# Nanobody edits against a DUF488 domain-containing protein

Target, a DUF488 domain-containing protein from a candidate division WOR-3 bacterium: MLKLIYTLGTGTRGIDNFLKIIKNFHIETVVDVRRFPTSKIEDFKKERLLLRCLKEGIEYIHLGDELGGYRKGGYEKWTKSDAFKSGIDKVAKIANNKIVCIICAETLPWKCHRRFIGKKLLTMGYRVIHIIDEKHTWVPKNESSKQMAFK

Starting nanobody binder, numbered sequentially along its chain: QVQLVESGGGVVQPGRSLRLSCAASGSSSIAILIGWYRQAPGKQRELVASIRVGNGRTNYADSVKGRFTISRDNSKNTMYLQMNSLKPEDTAVYYCYAKVLILITPGFFELYDYWGQGTQVTVSS

Predicted structure:
């Protein structure tokens, strides 16, 4: 049973474009892994983003304490912490029943701490899909599918 | 490119059952959402049933809940719609639908919508 987890960077896009992407991928829960969930864009501040998601029927959960970036000694070291493991378990529990998208600020997944979150989820048997924009995604090496539709 | 081919439509009496099939073929892909839509004459196309492929969760139109069941057989790359207790108001062309990520170059996928050609279901005395 291979479950899908998405990631998405807020980047410089507006909230309407963000929500269009979220709906287009049929995402049900947004998990915000920004250590400090603030933004120059008002709608991406934690409370505003929560309300905008709720208005669209999308659940919002902040796991910045567990999974946020900006860690002393680097994020790779942080992935060994109890807090990180707890955050991953929370994501996995949600993903068993809901389509989850992990969000952070950086547009490109390979420039963001979410790549380490993605790697951990891959080892747990999830397929991780990094959304770039409305039409384009990146799937990590070894998870590129050559299967036909429905599989 | 993905191709979707429906089968199993026909004419049946009210209260009877039909099973629709949709076979998929084509390029390397990851399905996001698969499902069935229908369109009656003079009406807009409407969702009947869908599966979120990422977790298998199904969704049904209120008008078919308890009567229709969507399922899939990953080994045959085929999706099904079991339609029980059919009513005249179920008369429509039924379309197979898939929202799919298509592999463009290693690691990179693009999102597309694909539709089958449709199969007629007619429920009448």
């Amino acid at each position: 049973m291979l479950k899908l987890i998405y990631t998405l960077g807020t980047g410089t896009r507006g909230i309407d474009n963000f929500l269009k992407i979220i709906k287009n991928f049929h995402i049900e829960t947004v998990v915000d892994v920004r250590r400090f969930p603030t933004s120059k864009i008002e709608d991406f501040k934690k409370e505003r983003l929560l309300l905008r998601c709720l208005k669209e029927g999308i659940e919002y959960i902040h796991l910045g304490d567990e999974l946020g970036g900006y860690r002393k000694g680097g994020y790779e070291k942080w992935t060994k912490s109890d807090a990180f493991k707890s955050g991953i378990d929370k994501v996995a529990k949600i993903a068993n029943n809901k389509i989850v998208c992990i969000i952070c600020a950086e547009t490109l997944p390979w420039k963001c701490h979410r790549r380490f979150i993605g790697k951990k989820l891959l080892t747990m048997g999830y397929r991780v899909i990094h959304i770039i924009d409305e039409k384009h995604t990146w799937v990590p090496k070894n998870e590129s599918s050559k299967q036909m539709a429905f599989k | 490119q993905v191709q979707l081919v429906e089968s199993g439509g026909g004419v049946v009496q009210p209260g009877r059952s039909l099973r629709l099939s949709c076979a998929a073929s084509g390029s390397s892909s990851i399905a996001i959402l698969i499902g069935w839509y229908r369109q009656a004459p003079g009406k807009q196309r409407e969702l009947v049933a869908s599966i979120r492929v990422g977790n298998g969760r199904t969704n049904y139109a209120d008008s078919v809940k308890g009567r229709f069941t969507i399922s899939r057989d990953n080994s045959k790359n085929t999706m099904y719609l079991q339609m029980n207790s059919l009513k005249p108001e179920d008369t429509a062309v039924y379309y197979c639908y898939a929202k799919v990520l298509i592999l463009i170059t290693p690691g990179f996928f693009e999102l597309y919508d694909y539709w089958g050609q449709g199969t007629q279901v007619t429920v009448s005395s």

All structures and outcomes described here were computed, not measured.

## S to T at position 29, F to N at position 109, L to Y at position 111

Binder S29 in CDR1 hydrogen-bonded to the backbone of target Q147 and A149. In CDR3, F109 and L111 paired with the backbone of target T137 and K135 and rested against target V139 and F25, respectively.

Introduced together, these edits were a large predicted setback for binding, and the starting design remained the incumbent. No reliable binding arrangement emerged, leaving the cause unresolved.

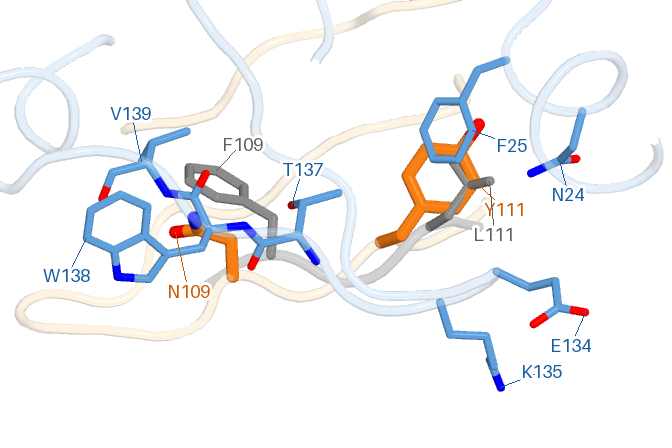
Binder edits L to Y at position 111 and F to N at position 109 near target F25, K135, T137 and V139, with old side chains gray, new ones orange and target residues blue. The close-ups each come from a single predicted structure, whose polar contacts are dashed; the text counts only contacts that most of the models share.

## S to R at position 28, R to K at position 57

Binder S28 touched target K146. In CDR2, R57 formed a salt bridge with target E28 but lay near the similarly charged target K98.

Predicted affinity was about maintained relative to the incumbent, which was kept. Binder R28 only grazed the target. K57 retained the salt bridge and hydrogen-bonded to the target N97 backbone, a conservative exchange consistent with the outcome.

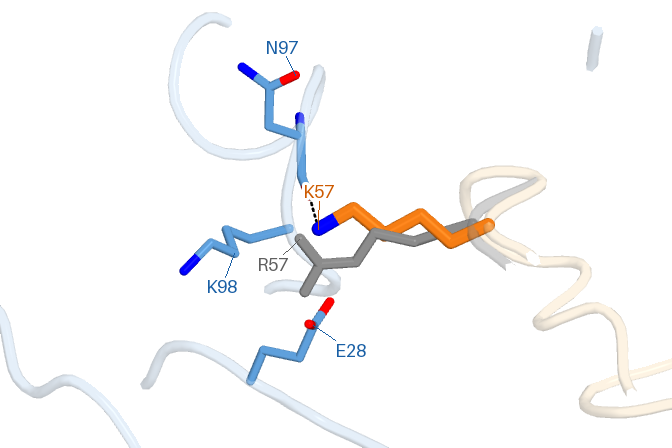
R to K at binder position 57, with target E28, N97 and K98.

## R to D at position 57, P to S at position 106

Binder R57 paired with target E28, while P106 in CDR3 had no persistent contact.

The variant showed essentially unchanged predicted binding and was not adopted. Binder D57 placed a negative charge near target E28, and S106 brushed target W138. Tolerance of this charge reversal suggested that the salt bridge at position 57 was dispensable.

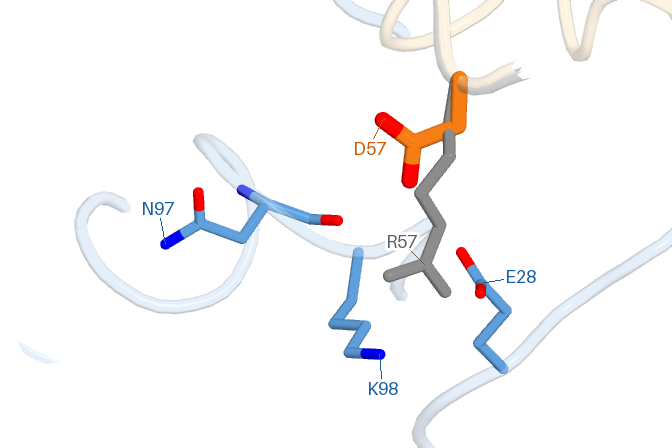
R to D at binder position 57, with target E28, N97 and K98.

## L to Y at position 101, G to S at position 107

In CDR3, binder L101 lay against target I129 and T137, and G107 made a backbone hydrogen bond with target V139.

This variant was predicted to be a far weaker binder than the incumbent and was discarded. Its placement on the target was uncertain. Either larger side chain may have disturbed the loop's fit.

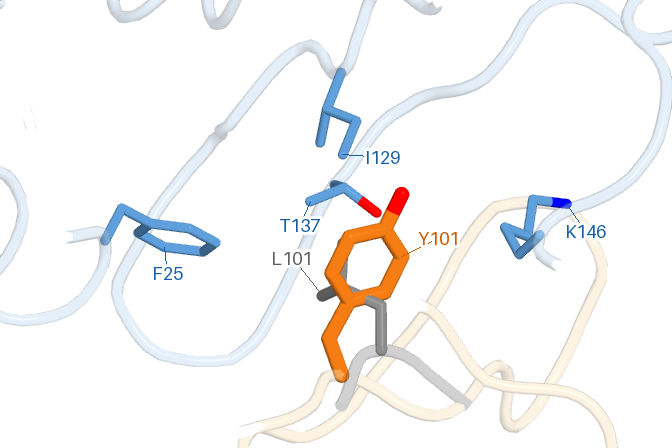
L to Y at binder position 101, with target F25, I129 and T137.

## I to W at position 30, R to M at position 57, E to Q at position 110

Binder I30 in CDR1 contacted target R127, R57 paired with target E28, and E110 in CDR3 hydrogen-bonded to target H136.

Predicted binding after these edits was reduced, and the incumbent stood. Binder W30 spread across target R127, I129, V139, E143 and S145. However, M57 made no lasting contact, Q110 lacked the hydrogen bond, and binder N55 lost its bond to target N97. The polar losses may have outweighed the broader packing.

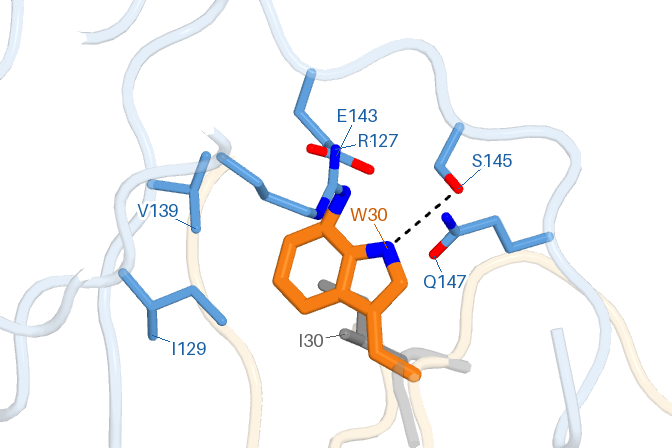
I to W at binder position 30, with target R127, I129, V139, E143 and S145.

## L to K at position 33, G to T at position 54

Binder L33 in CDR1 rested on target H26, and G54 in CDR2 made a backbone hydrogen bond with target L4.

The pair was a large setback for predicted binding and was dropped. Binder K33 still met target H26, and T54 touched target L4 and I99 without the backbone bond. Binder K99 lost hydrogen bonds to target N24 and H26, possibly because a second positive charge now lay nearby.

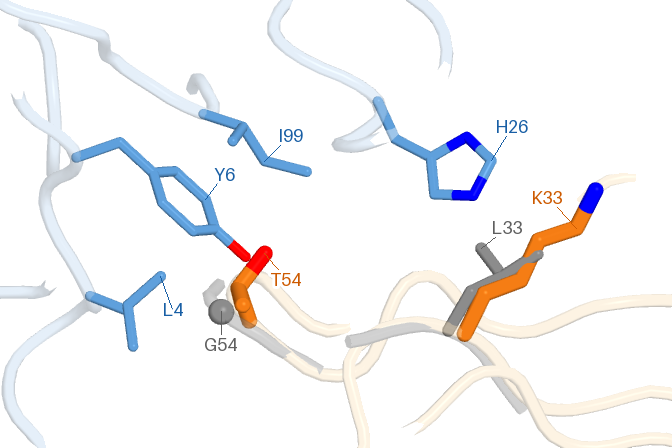
G to T at binder position 54 and L to K at position 33, with target L4, H26 and I99.

## L to T at position 33, Y to L at position 112

Binder L33 contacted target H26, while Y112 in CDR3 skimmed target K135.

Computed affinity decreased relative to the incumbent, which was retained. Binder T33 gained a hydrogen bond to target H26, but L112 had no stable contact, and binder R52 and N55 lost contacts with target E28, I99 and N97. Leucine's nonpolar bulk at position 33 may have supported the neighboring CDR2 better.

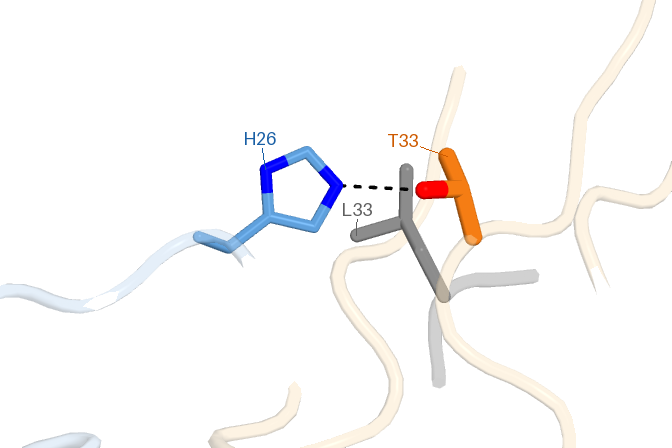
L to T at binder position 33, with target H26.

## I to F at position 34, Y to E at position 112

Binder I34 in CDR1 lay against F150 in the target's C-terminal tail, and Y112 lightly touched target K135.

The variant showed about the same predicted binding and was not carried forward. Binder E112 made no persistent contact. F34 still met target F150, which gained binder A31 as a neighbor but lost framework C22 and M79. The larger ring apparently rearranged this hydrophobic site without net benefit.

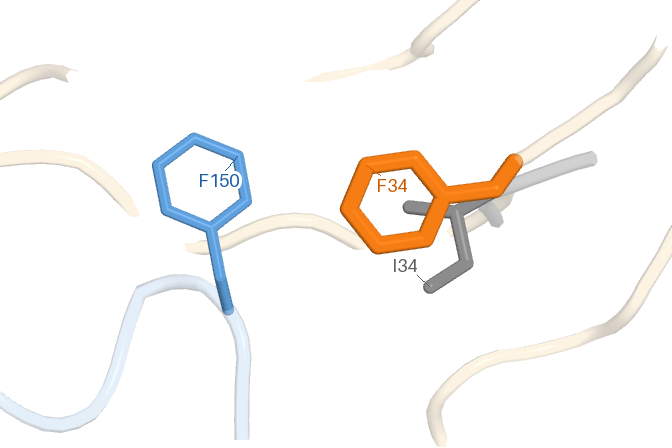
I to F at binder position 34, with target F150.

## S to T at position 28

Binder S28 in CDR1 contacted K146 in the target's tail.

This variant was a stronger predicted binder and became the incumbent. Binder T28 leaned on target M148 instead. Threonine's added methyl group plausibly suited that nonpolar side chain, whereas the long, charged arginine tried earlier had found little to hold.

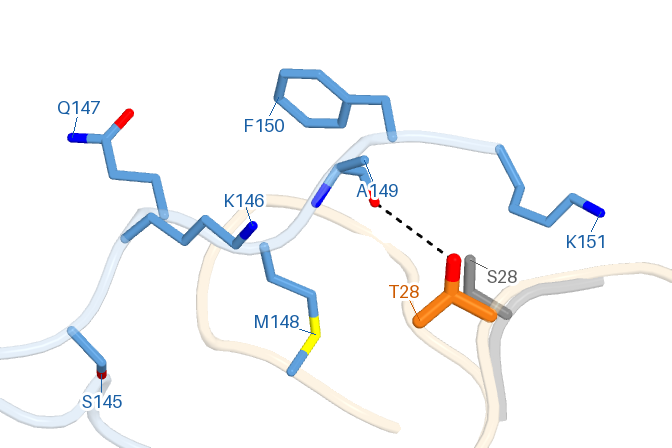
S to T at binder position 28, with target residues S145 to K151.

## L to N at position 101, Y to G at position 112

Binder L101 bridged target I129 and T137, and in the new incumbent Y112 rested on target K135.

Binding after these edits was predicted to fall, so neither was kept. Binder N101 reached only target T137, G112 had no lasting contact, and K99 no longer packed against target H26. Polar asparagine was probably a poor partner for the hydrophobic target I129.

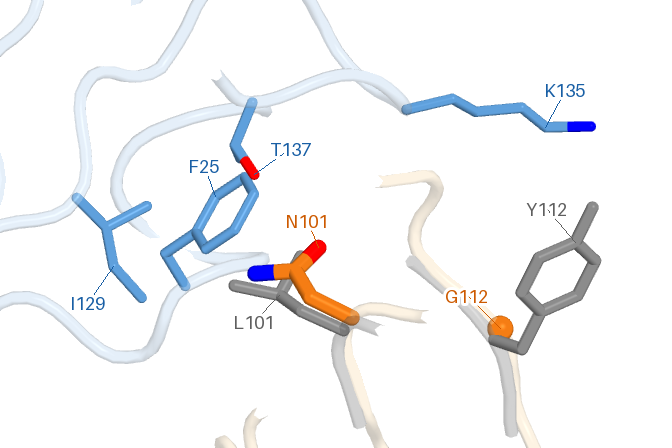
L to N at binder position 101 and Y to G at position 112, with target I129, K135 and T137.

## G to F at position 54, L to A at position 111

Binder G54 now only grazed target L2, K3, L4 and I99. L111 packed against target F25 and K135 and hydrogen-bonded to the latter.

These edits were a major setback for modelled binding and were rejected. Binder F54 met target L4 and R127. A111 kept the hydrogen bonds but lost the packing, and binder K99 lost bonds to target N24 and H26. Uncovering target F25 may have been costly, as may the bulk at position 54.

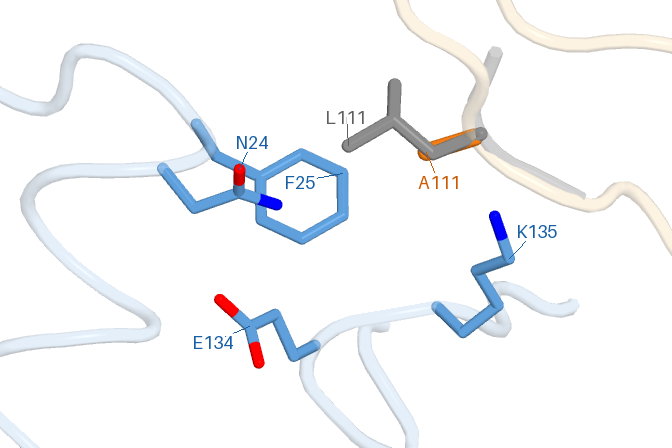
L to A at binder position 111, with target N24, F25 and K135.

## G to A at position 26, Y to W at position 112

Binder G26 in CDR1 brushed target K151, and Y112 contacted target K135.

Predicted affinity decreased, leaving the incumbent in place. Binder A26 met target A149, W112 kept the contact with target K135, and framework R72 gained a bond to the target F150 backbone. Binder R52 lost its salt bridge with target E28, a possible cause that the local contacts did not explain.

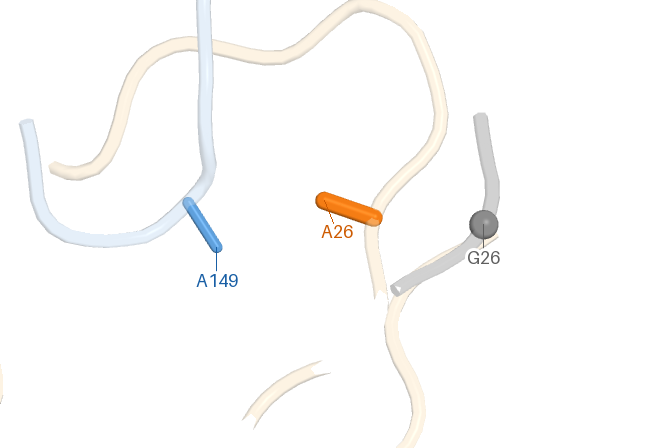
G to A at binder position 26, with target A149.

## G to P at position 54, F to W at position 109

Binder G54 sat loosely near target L4 and I99. F109 paired with the backbone of target T137 and covered target V139.

The variant showed improved predicted binding and became the incumbent. Binder P54 nestled against target L4 and I99, while W109 preserved phenylalanine's contacts. Threonine at position 54 had reached the same residues in a poorer variant, so proline's rigidity may have mattered, as may tryptophan's larger surface. Neither edit was tested alone.

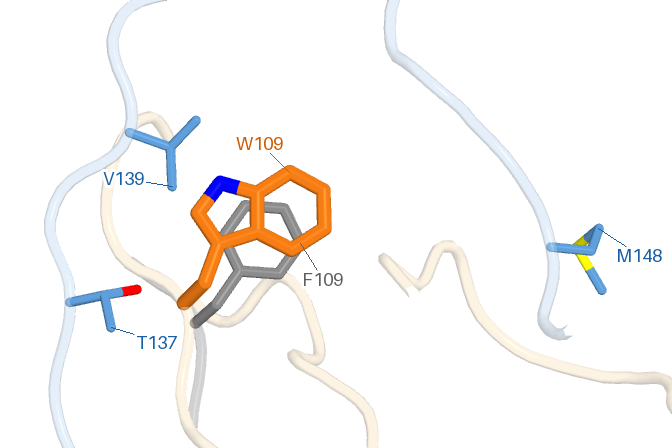
F to W at binder position 109, with target T137, V139 and M148.

## A to G at position 31, R to K at position 52, E to R at position 110

Binder A31 in CDR1 grazed target A149 and F150. R52 in CDR2 touched target H26 and I99 and formed a salt bridge with target E28. E110 lay against target K135 and H136, without a hydrogen bond in this incumbent.

This variant was predicted to bind more strongly and replaced the incumbent. Binder K52 kept arginine's contacts, and R110 added a hydrogen bond to target H136. G31 made little contact but may have made room for binder V100, which now reached target A149. The individual contributions could not be separated.

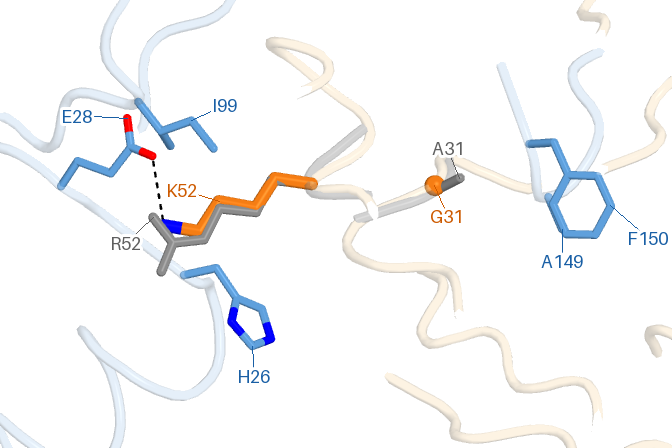
R to K at binder position 52 and A to G at position 31, with target H26, E28, I99 and A149.

## I to F at position 30, L to G at position 33, R to E at position 110

Binder I30 contacted target R127 and I129, L33 covered target H26, and R110 hydrogen-bonded to target H136.

Predicted binding after these edits was lower, and the incumbent was kept. The binder shifted, separating its framework L4, C22 and A24 from target F150. Binder F30 had no stable contact and G33 scarcely reached target H26. E110 kept the hydrogen bond, so lost CDR1 packing seemed the likelier cause.

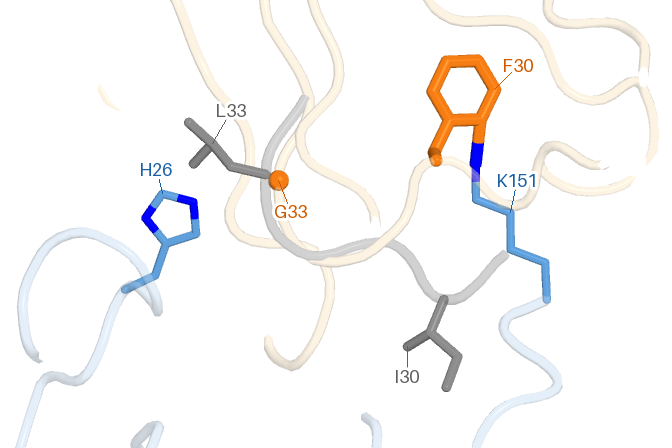
I to F at binder position 30 and L to G at position 33, with the old binder laid onto the new pose and target H26 and K151 drawn.

## The final design and the target's preferences

The best design overall had this sequence: QVQLVESGGGVVQPGRSLRLSCAASGSTSIGILIGWYRQAPGKQRELVASIKVPNGRTNYADSVKGRFTISRDNSKNTMYLQMNSLKPEDTAVYYCYAKVLILITPGFWRLYDYWGQGTQVTVSS

It carried T28, G31, K52, P54, W109 and R110. Its interface was confidently modelled, and it was predicted to bind far better than the starting design.

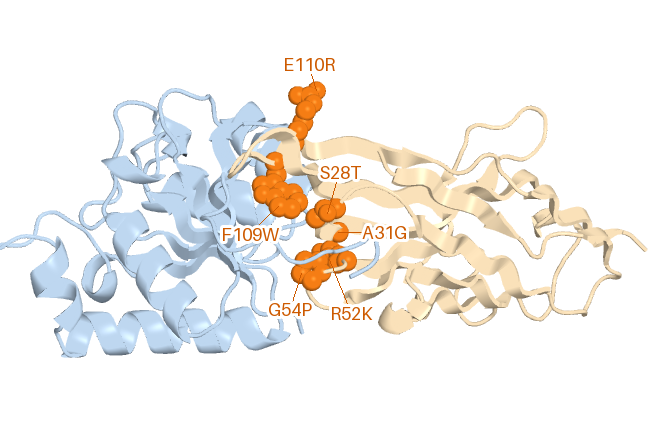
The whole final complex, with the target pale blue, the binder pale orange and side chains that differ from the start as orange spheres.

The predictions favored hydrophobic binder residues L4, C22, A24, I34 and M79 around target F150. They also favored threonine at binder position 28, the only gain isolated by a single edit, although its contact with target M148 did not persist in the final model.

Along target K135 to V139, they favored backbone pairing through binder positions 107, 109 and 111, with an aromatic residue at 109 and arginine tentatively preferred at 110. Around target N24 to E28 and I99, they favored hydrogen bonding from binder K99, a positive charge at position 52 and a compact, rigid residue at 54. Binder position 57 tolerated either charge.

Medium-sized aliphatic side chains were favored at binder positions 30, 33, 101 and 111, facing target R127, H26, I129 and F25, respectively. Every variant that replaced one, whether with an aromatic, polar or smaller residue, was predicted to bind worse, though always alongside other edits. The predictions thus argued against disturbing these residues or trading established packing and polar bonds for extra bulk.